# Substitutions in an antibody Fv against a Trichinella Pol polyprotein

A leucine on one of the target's helices sat at the centre of this site, where loops from both antibody chains met. The target was the retrovirus-related Pol polyprotein from transposon TNT 1-94 of Trichinella, or possibly one domain of it.

Target sequence: MDFKLQVDKLESASNWSRWKRQIQLVLRHHAVLEVATGKKVAPMAPPAGSNAENLKKHEEALKAFEKEDTLAQLILVSSMNDANVELTATSKSSAEIWQKLTAMSY

Starting Fv: VH: QVQLVQSGAEVKKPGASVKVSCKAFGYTITDHNLHWVRQAPGQGLEWVGWIDPDNGDTRYAQKFQGRVTMTRDTSISTAYMELSRLRSDDTAVYYCARRWFRWLPILLSWGQGTMVTVSS VL: DIQMTQSPSSVSASVGDRVTIACQASQYIYLALNWYQQRPGKAPQLLIYAATILASGVPSRFSGSGSGTDFTLTINSLQPEDFATYYCQQLLGGPGTFGGGTKLEIK

The two are predicted to dock like this:
């Protein structure tokens, strides 16, 4: 399955609705829409003193989430113009990028 | 504008330790992870590890586990990499590099590099 | 872990030539690939991110293509300042593994 992003770049509020519809389809196709919109969040850290098995399970879950979030972020930044990329560069997750773009565009 | 300025070249004997500094200018150091990447003479780029300067969290490449320590002093916007029990094959230029995005390891800003030479 | 294989390890070309450099991932990485340029004696510089997007200030003669496991960096109309080593980097799994590099030499 070749990955190719064919979405007009987000420029401003003027093309927000069209961009949002298109990018949500791409995010859904790659099973990262819930991560991008914040419905799926990073796994909670285990309690202090957790045994080695639980720490390992958490590490594996966190790595899986990080891969999904990385893909979501790449899809989002690939679909934005340079100005929007710079405005969102300090975001800590794809959900934060999404929130910033939503707030700037309504 | 973002700038990373590293400490000067070091010459060390096998078995010693080296601590390289990376001072950040033009951004808030706690907003972005810093990576350390090294390059042996005539060789490619090798990732050493990263630090999140906000909370001090680190991740190291497996081959450096137990020999590398990454720290920071946010009051002077400076990160450090210390490599212990040096061997001749640790001879390399060591770069610090800032992630462009906090989450994505896209390394936009690089320090000038610090040559560390390990010889008897 | 994800291994990155670059080819060729070196290439000789003349000013004005079109040059292609390949990078292959050991597993599917979608668009999660960067390209860096390192001129002799200098730190690496980001050239392309997300497989195809030019970093700010990078000349349009550079382009990136590919997805999944096979990626290509293309330089159209090679200039003297393009004499450098080029590295790919995957960013999907773990710390971001680099390819072995491709040294571009001018004939």
């Amino acid at each position: 399955m070749d990955f190719k992003l064919q979405v007009d770049k987000l420029e401003s509020a003027s093309n927000w609705s069209r961009w949002k519809r298109q990018i949500q389809l791409v995010l859904r196709h790659h099973a990262v829409l819930e991560v991008a919109t914040g419905k799926k969040v990073a796994p909670m850290a285990p309690p202090a003193g957790s045994n080695a098995e639980n720490l390992k399970k958490h590490e594996e879950a966190l790595k899986a989430f990080e891969k999904e979030d990385t893909l979501a972020q790449l899809i989002l930044v690939s679909s934005m113009n340079d100005a929007n990329v710079e405005l969102t560069a300090t975001s800590k997750s794809s959900a934060e990028i999404w929130q910033k773009l939503t707030a700037m565009s309504y | 504008q973002v700038q990373l300025v590293q400490s000067g070249a070091e010459v060390k004997k096998p078995g010693a330790s080296v601590k390289v500094s990376c001072k950040a200018f033009g951004y808030t150091i706690t907003d972005h992870n810093l990576h350390w990447v090294r390059q042996a003479p005539g060789q490619g780029l090798e990732w050493v590890g990263w630090i999140d300067p906000d909370n001090g969290d680190t991740r190291y490449a497996q081959k450096f586990q137990g020999r590398v320590t990454m720290t920071r002093d946010t009051s002077i916007s400076t990160a450090y990499m210390e490599l212990s029990r040096l061997r001749s094959d640790d001879t390399a230029v060591y770069y610090c590099a800032r992630r462009w995005f906090r989450w994505l390891p896209i390394l936009l800003s690089w320090g000038q590099g610090t040559m560390v030479t390990v010889s008897s | 872990d994800i291994q990155m294989t670059q080819s060729p390890s070196s290439v000789s070309a003349s000013v004005g030539d079109r040059v292609t450099i390949a990078c292959q991932a050991s597993q599917y990485i979608y668009l999660a690939l960067n390209w860096y340029q390192q001129r002799p004696g200098k730190a690496p510089q980001l050239l392309i991110y997300a497989a195809t997007i030019l970093a700010s200030g990078v000349p349009s003669r550079f382009s990136g293509s590919g997805s999944g496991t096979d990626f290509t960096l293309t330089i159209n109309s090679l200039q003297p300042e393009d004499f450098a080593t080029y590295y790919c980097q995957q960013l999907l799994g773990g710390p971001g593994t680099f390819g072995g590099g491709t040294k571009l030499e001018i004939k």

All structures and binding outcomes here were computed, not measured. Antibody residues are marked HC (heavy chain) or LC (light chain) and numbered sequentially along each chain; unmarked residues, such as that central Leu74, belong to the target. Each round started from the best design so far, the parent.

## Round 1: HC R59K, HC R102Y and LC Y49N

HC Arg59 grazed Glu66, HC Arg102 in CDR-H3 lay against the like-charged Lys92, and LC Tyr49 brushed Val77 and Val85. Following these substitutions, the Fv was predicted to bind far less tightly. No reliable pose emerged, so the responsible change could not be identified.

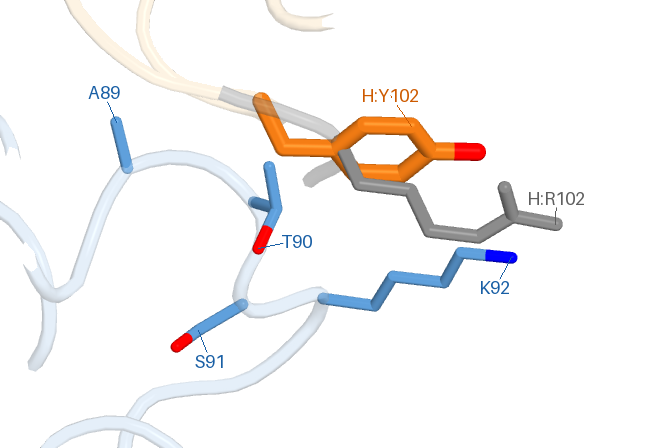
HC R102Y near Ala89, Thr90 and Lys92, with the old side chain gray, the new one orange and target residues blue. Only one of the repeated predictions is pictured each time, with dashes for its possible hydrogen bonds; the description keeps to bonds found in a majority of the models.

## Round 2: LC L31Y

LC Leu31 in CDR-L1 rested on Phe3 and Leu74. With L31Y applied, predicted binding was about the same, and the parent stayed. Tyrosine kept both contacts, reached Ile75 and hydrogen-bonded to its backbone. The bond may only have repaid the cost of taking the hydroxyl out of water.

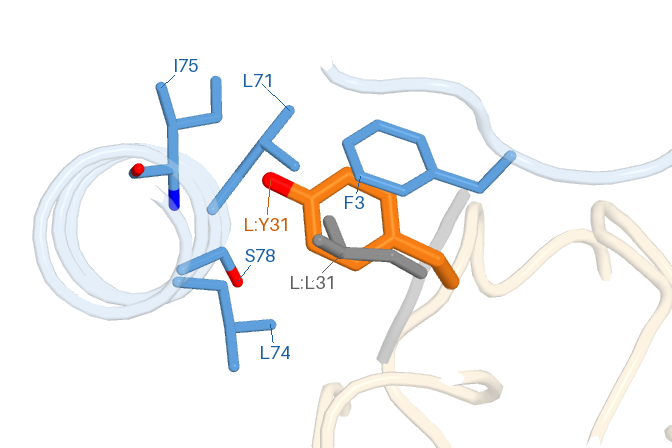
LC L31Y with Phe3, Leu74 and Ile75.

## Round 3: HC W103L, LC Y30G and LC L31Y

HC Trp103 contacted Gln73 and Lys92, LC Tyr30 met His30 and Leu71, and LC Leu31 covered Phe3 and Leu74. In simulations, this variant was predicted to bind far less favorably than the parent and found no dependable pose. Since LC L31Y alone was neutral, removing one or both of the aromatic side chains was the likelier cause.

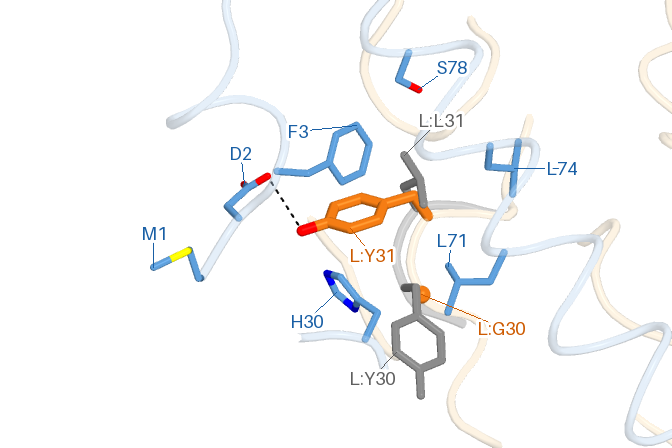
LC L31Y and Y30G with Phe3, His30, Leu71 and Leu74.

## Round 4: HC H32A, LC L31F and LC L92Q

HC His32 skimmed Ala89 and Thr90, LC Leu31 sat on Phe3 and Leu74, and LC Leu92 leaned on Lys67. After these substitutions, binding was expected to be much weaker. The pose was too uncertain to explain why, although tolerance of tyrosine at LC 31 made phenylalanine a less likely culprit.

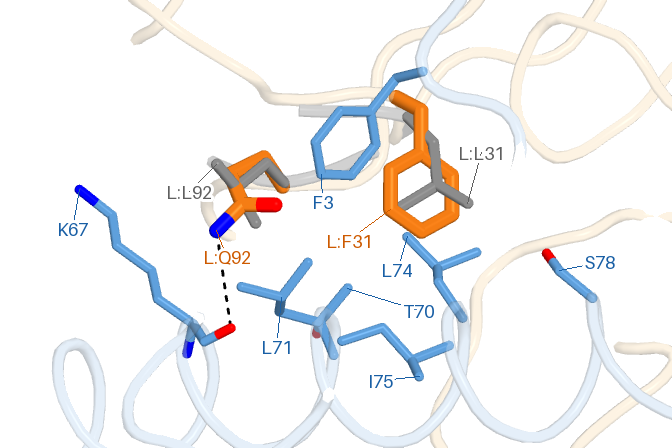
LC L31F and L92Q with Phe3, Lys67 and Leu74.

## Round 5: LC I53Y

LC Ile53 in CDR-L2 lay against Ser78. With tyrosine there, predicted binding was reduced. The complex could not be placed with confidence; perhaps the long aromatic side chain did not fit beside the helix.

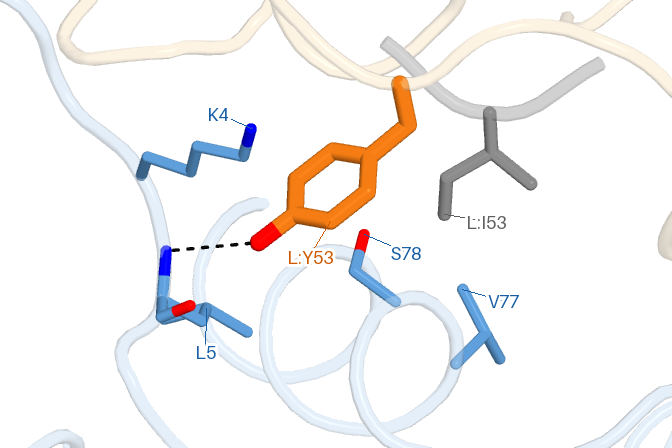
LC I53Y near Val77 and Ser78.

## Round 6: HC F101Y

HC Phe101 in CDR-H3 occupied a hydrophobic patch formed by Val77, Val85 and Ala89. In the modelled complex, F101Y bound about as favorably as the parent and was not kept. Tyrosine added contacts with Thr88 and Ile97, plus hydrogen bonds to Thr88 and the Val85 backbone. Burying a polar group may have offset those gains.

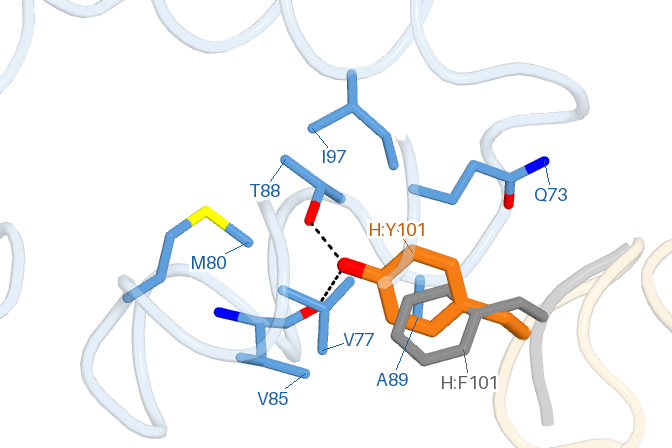
HC F101Y among Val77, Val85, Thr88, Ala89 and Ile97.

## Round 7: HC L104Y

HC Leu104 in CDR-H3 nestled against Thr70, Gln73 and Leu74. Following L104Y, computed binding was far weaker, with no trustworthy pose. This helical surface probably had room for leucine but not for a longer, rigid ring.

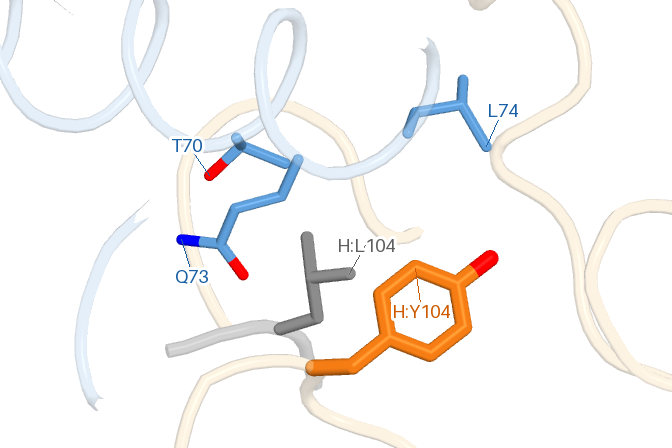
HC L104Y with Thr70, Gln73 and Leu74.

## Round 8: LC A32F

LC Ala32 in CDR-L1 only just reached Leu74. With A32F applied, predicted binding fell sharply, and no convincing pose remained. The light contact probably did not signal a cavity large enough for phenylalanine.

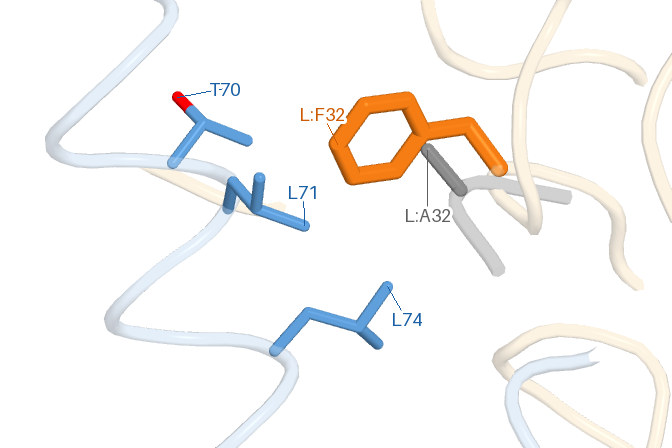
LC A32F near Thr70, Leu71 and Leu74.

## Round 9: HC F101L

HC Phe101, on Val77, Val85 and Ala89, became leucine. In simulations, this variant was predicted to bind more favorably, and it became the parent. Leucine touched the same residues, so the contacts alone did not explain the gain. A smaller, more flexible hydrophobe may have fitted the patch better than either aromatic ring.

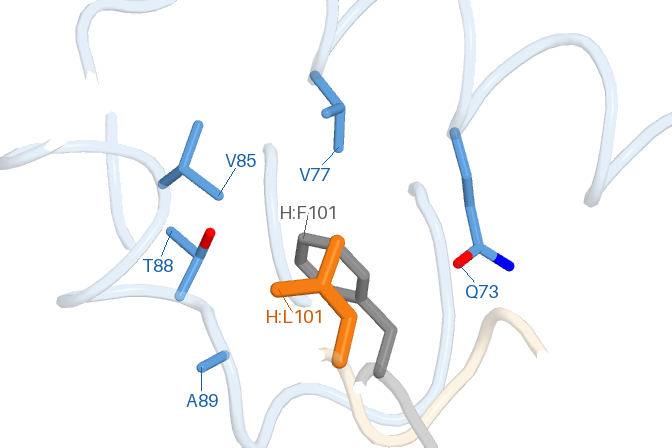
HC F101L with Val77, Val85 and Ala89.

## Round 10: LC Y49K

The framework residue LC Tyr49 now lightly touched Val77 and Asp82. Following Y49K, the Fv was predicted to bind far less tightly. Lysine made no lasting target contact despite the nearby aspartate, and LC Leu31 lost its hold on Leu74. The tyrosine, also removed in round 1, may have supported the surrounding loops.

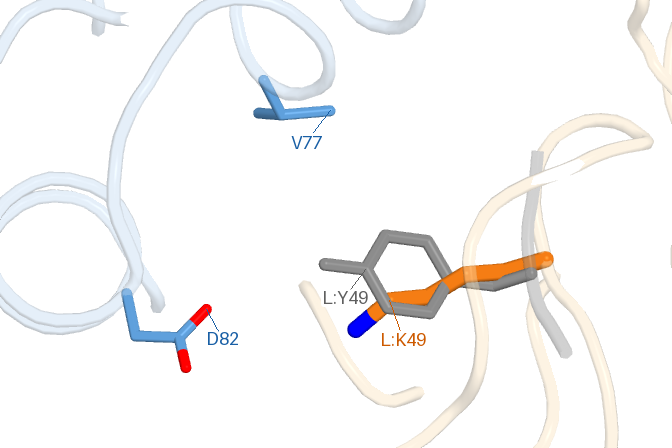
LC Y49K near Val77 and Asp82.

## Round 11: HC L101F, HC R102K and LC A50S

HC Leu101 covered its hydrophobic patch, HC Arg102 contacted Thr90 and Lys92 and made a backbone-to-backbone hydrogen bond with Ala89, and LC Ala50 grazed Leu74 and Ser78. With these substitutions, modelled binding was reduced. Both HC positions kept those contacts, and LC Ser50 hydrogen-bonded to Ser78. Undoing round 9 plausibly accounted for the loss, leaving the other effects unresolved.

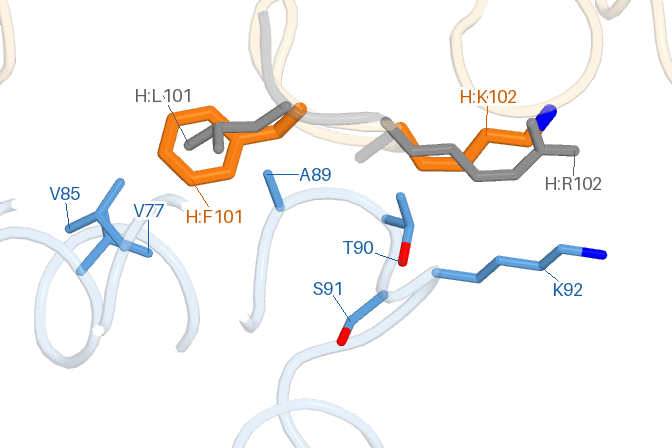
HC R102K and L101F with Val77, Val85, Ala89 and Lys92.

## Round 12: HC H32M, HC L101D and HC R102N

HC His32 rested on Ala89, HC Leu101 on Val77, Val85 and Ala89, and HC Arg102 along the loop from Ala89 to Lys92. Simulations predicted that the variant would bind far less favorably. It adopted a different pose, with HC Met32 on Asp2, HC Asn102 on Lys4 and HC Asp101 hydrogen-bonded to the target's His30. A carboxylate would be costly to bury in the original patch, though that substitution was not tested alone.

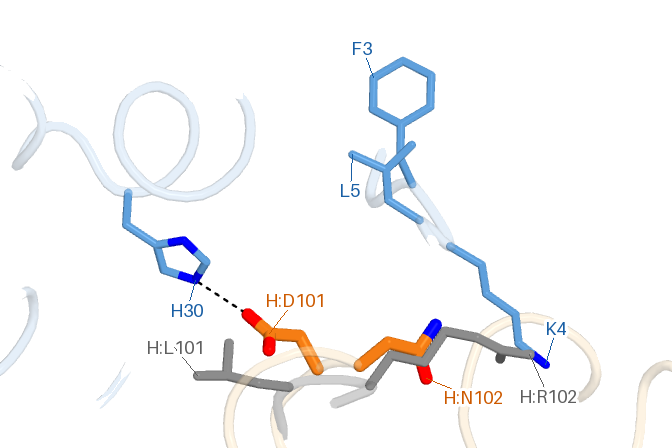
HC R102N and L101D near the target's Lys4 and His30, with the old binder laid onto the new pose.

## Round 13: HC W100G

HC Trp100 in CDR-H3 lay on Val85 and hydrogen-bonded to Glu86. Following W100G, binding was expected to be much weaker, and the pose became unreliable. Glycine could replace neither the indole's surface nor its hydrogen-bond donor, and it may also have loosened the loop.

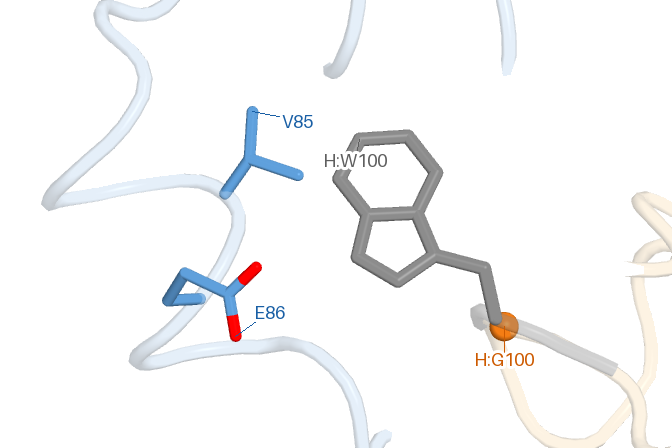
HC W100G with Val85 and Glu86.

## Round 14: LC Y30I

LC Tyr30 in CDR-L1 leaned on Leu71. With Y30I applied, predicted binding was greatly reduced. Isoleucine kept Leu71 and added Phe3, but HC Leu104 lost contact with Gln73. The ring may have helped set the angle of the whole Fv, which would also fit round 3.

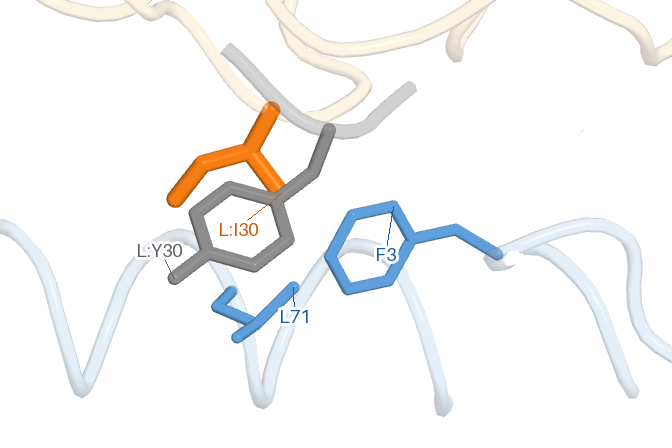
LC Y30I with Phe3 and Leu71.

## Round 15: HC H32F, HC P105A and LC G93D

HC His32 in CDR-H1 touched Ala89, while HC Pro105 in CDR-H3 and LC Gly93 in CDR-L3 had no persistent target contact. This variant was computed to bind more favorably than the parent, and all three substitutions were carried forward.

HC Phe32 stayed on Ala89, HC Ala105 remained out of contact, and LC Asp93 met Lys67, while LC Leu91 eased away from Leu74. An acid beside a lysine, a more hydrophobic ring or a freer loop could each have helped, but none was isolated.

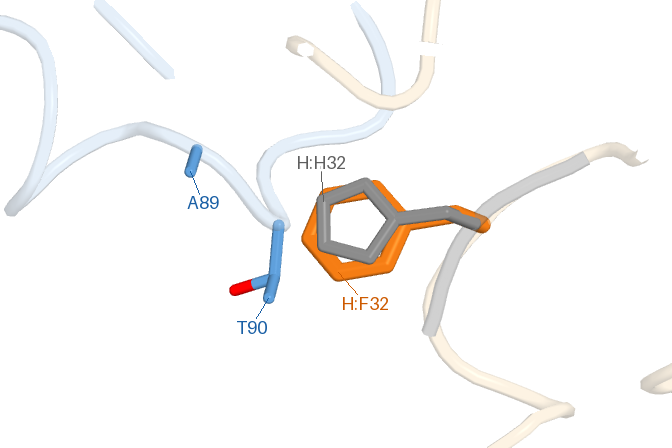
HC H32F with Ala89 and Thr90.

## Round 16: HC D31G, HC D54E and LC I53T

HC Asp31 contacted Thr90, HC Asp54 brushed Lys92, and LC Ile53 sat on Ser78. Following these substitutions, the Fv was predicted to bind about as tightly as the parent, which was retained. HC Gly31 lost contact, HC Glu54 still brushed Lys92, and LC Thr53 only skimmed Lys9 and Ser78. The salt bridge from HC Arg59 to Glu66 and the contact of LC Leu92 with Thr70 also disappeared. These interactions either contributed little or were compensated.

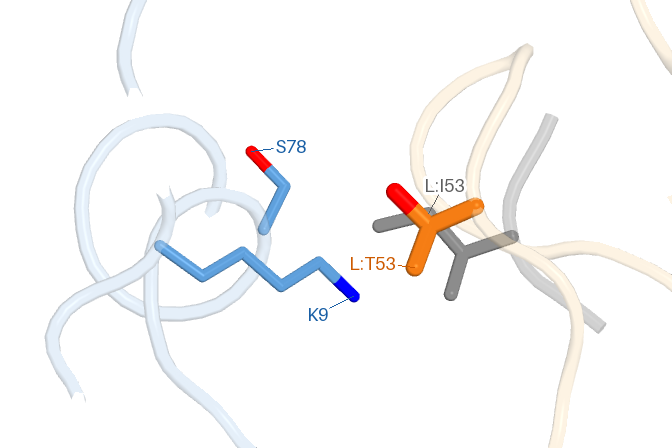
LC I53T near Lys9 and Ser78.

## Round 17: LC L91S

LC Leu91 in CDR-L3 made only glancing contact with Thr70 and Leu74. With serine in its place, modelled binding was reduced. Serine grazed Thr70 alone, suggesting that leucine's nonpolar bulk had helped shield Leu74 or brace neighbouring loops.

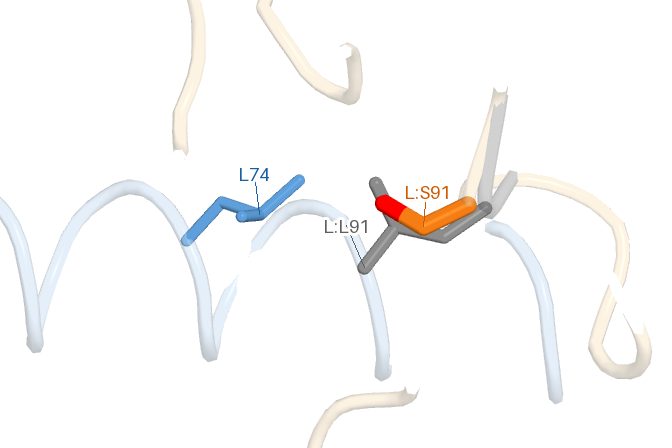
LC L91S beside Leu74.

## Round 18: HC W103N

HC Trp103 in CDR-H3 now lay against Gln73 and Ser91. In simulations, the W103N variant was predicted to bind more favorably than the parent, and it was kept. Asparagine contacted Lys92 and hydrogen-bonded to its backbone, although LC Leu92 lost Thr70. A small amide probably suited this polar edge better than a bulky indole.

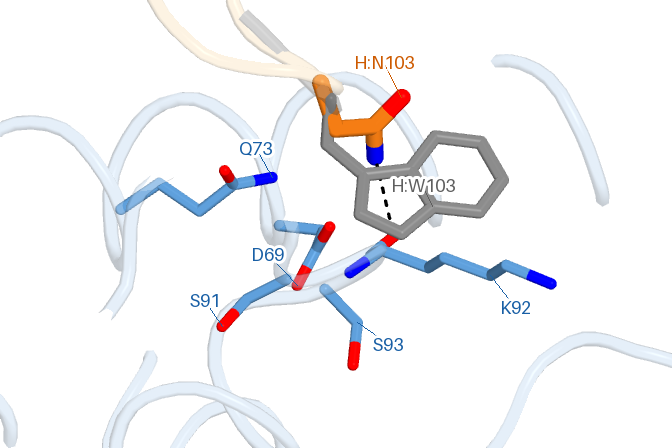
HC W103N with Gln73, Ser91 and Lys92.

## The final design and what the target wants

The best design came from round 18 and carried HC H32F, F101L, W103N and P105A together with LC G93D. Its predicted binding was far better than that of the starting Fv, and its interface was modelled with confidence.

Final Fv: VH: QVQLVQSGAEVKKPGASVKVSCKAFGYTITDFNLHWVRQAPGQGLEWVGWIDPDNGDTRYAQKFQGRVTMTRDTSISTAYMELSRLRSDDTAVYYCARRWLRNLAILLSWGQGTMVTVSS VL: DIQMTQSPSSVSASVGDRVTIACQASQYIYLALNWYQQRPGKAPQLLIYAATILASGVPSRFSGSGSGTDFTLTINSLQPEDFATYYCQQLLDGPGTFGGGTKLEIK

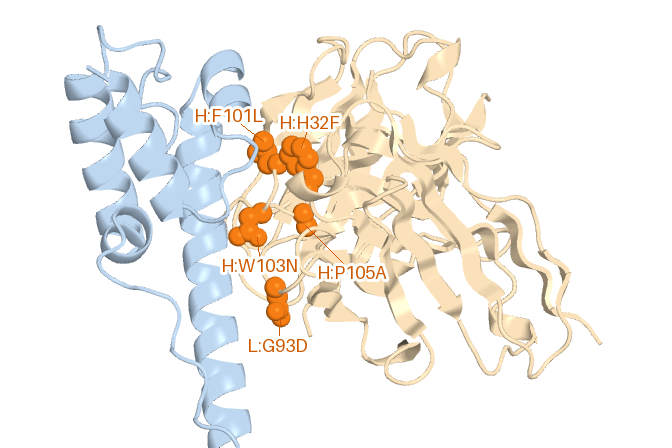
The whole final complex, with the target pale blue, the binder pale orange and side chains that differ from the start as orange spheres.

The predictions favored an interface built around CDR-H3. That meant tryptophan at HC 100 for Val85 and Glu86, leucine at HC 101 for Val77, Val85 and Ala89, and leucine at HC 104 for the helix bearing Leu74. The target loop from Ala89 to Lys92 offered backbone hydrogen bonds, taken up by HC Asn103 and the backbone of HC Arg102. That arginine was never changed alone, so the need for its side chain remained uncertain.

On the light chain, the models favored tyrosine at LC 30 and LC 49 and leucine at LC 91, while LC 31 accepted leucine or tyrosine. LC Asp93 formed salt bridges with Lys63 and Lys67 in the final complex, but was favored only as part of a set with HC Phe32 and HC Ala105.

The predictions argued against large rings at HC 104, LC 32 and LC 53, glycine at HC 100, lysine at LC 49 and, less certainly, a charge at HC 101. Extra hydrogen bonds on the hydrophobic patches brought no predicted gain, and some residues that hardly reached the target were still costly to replace.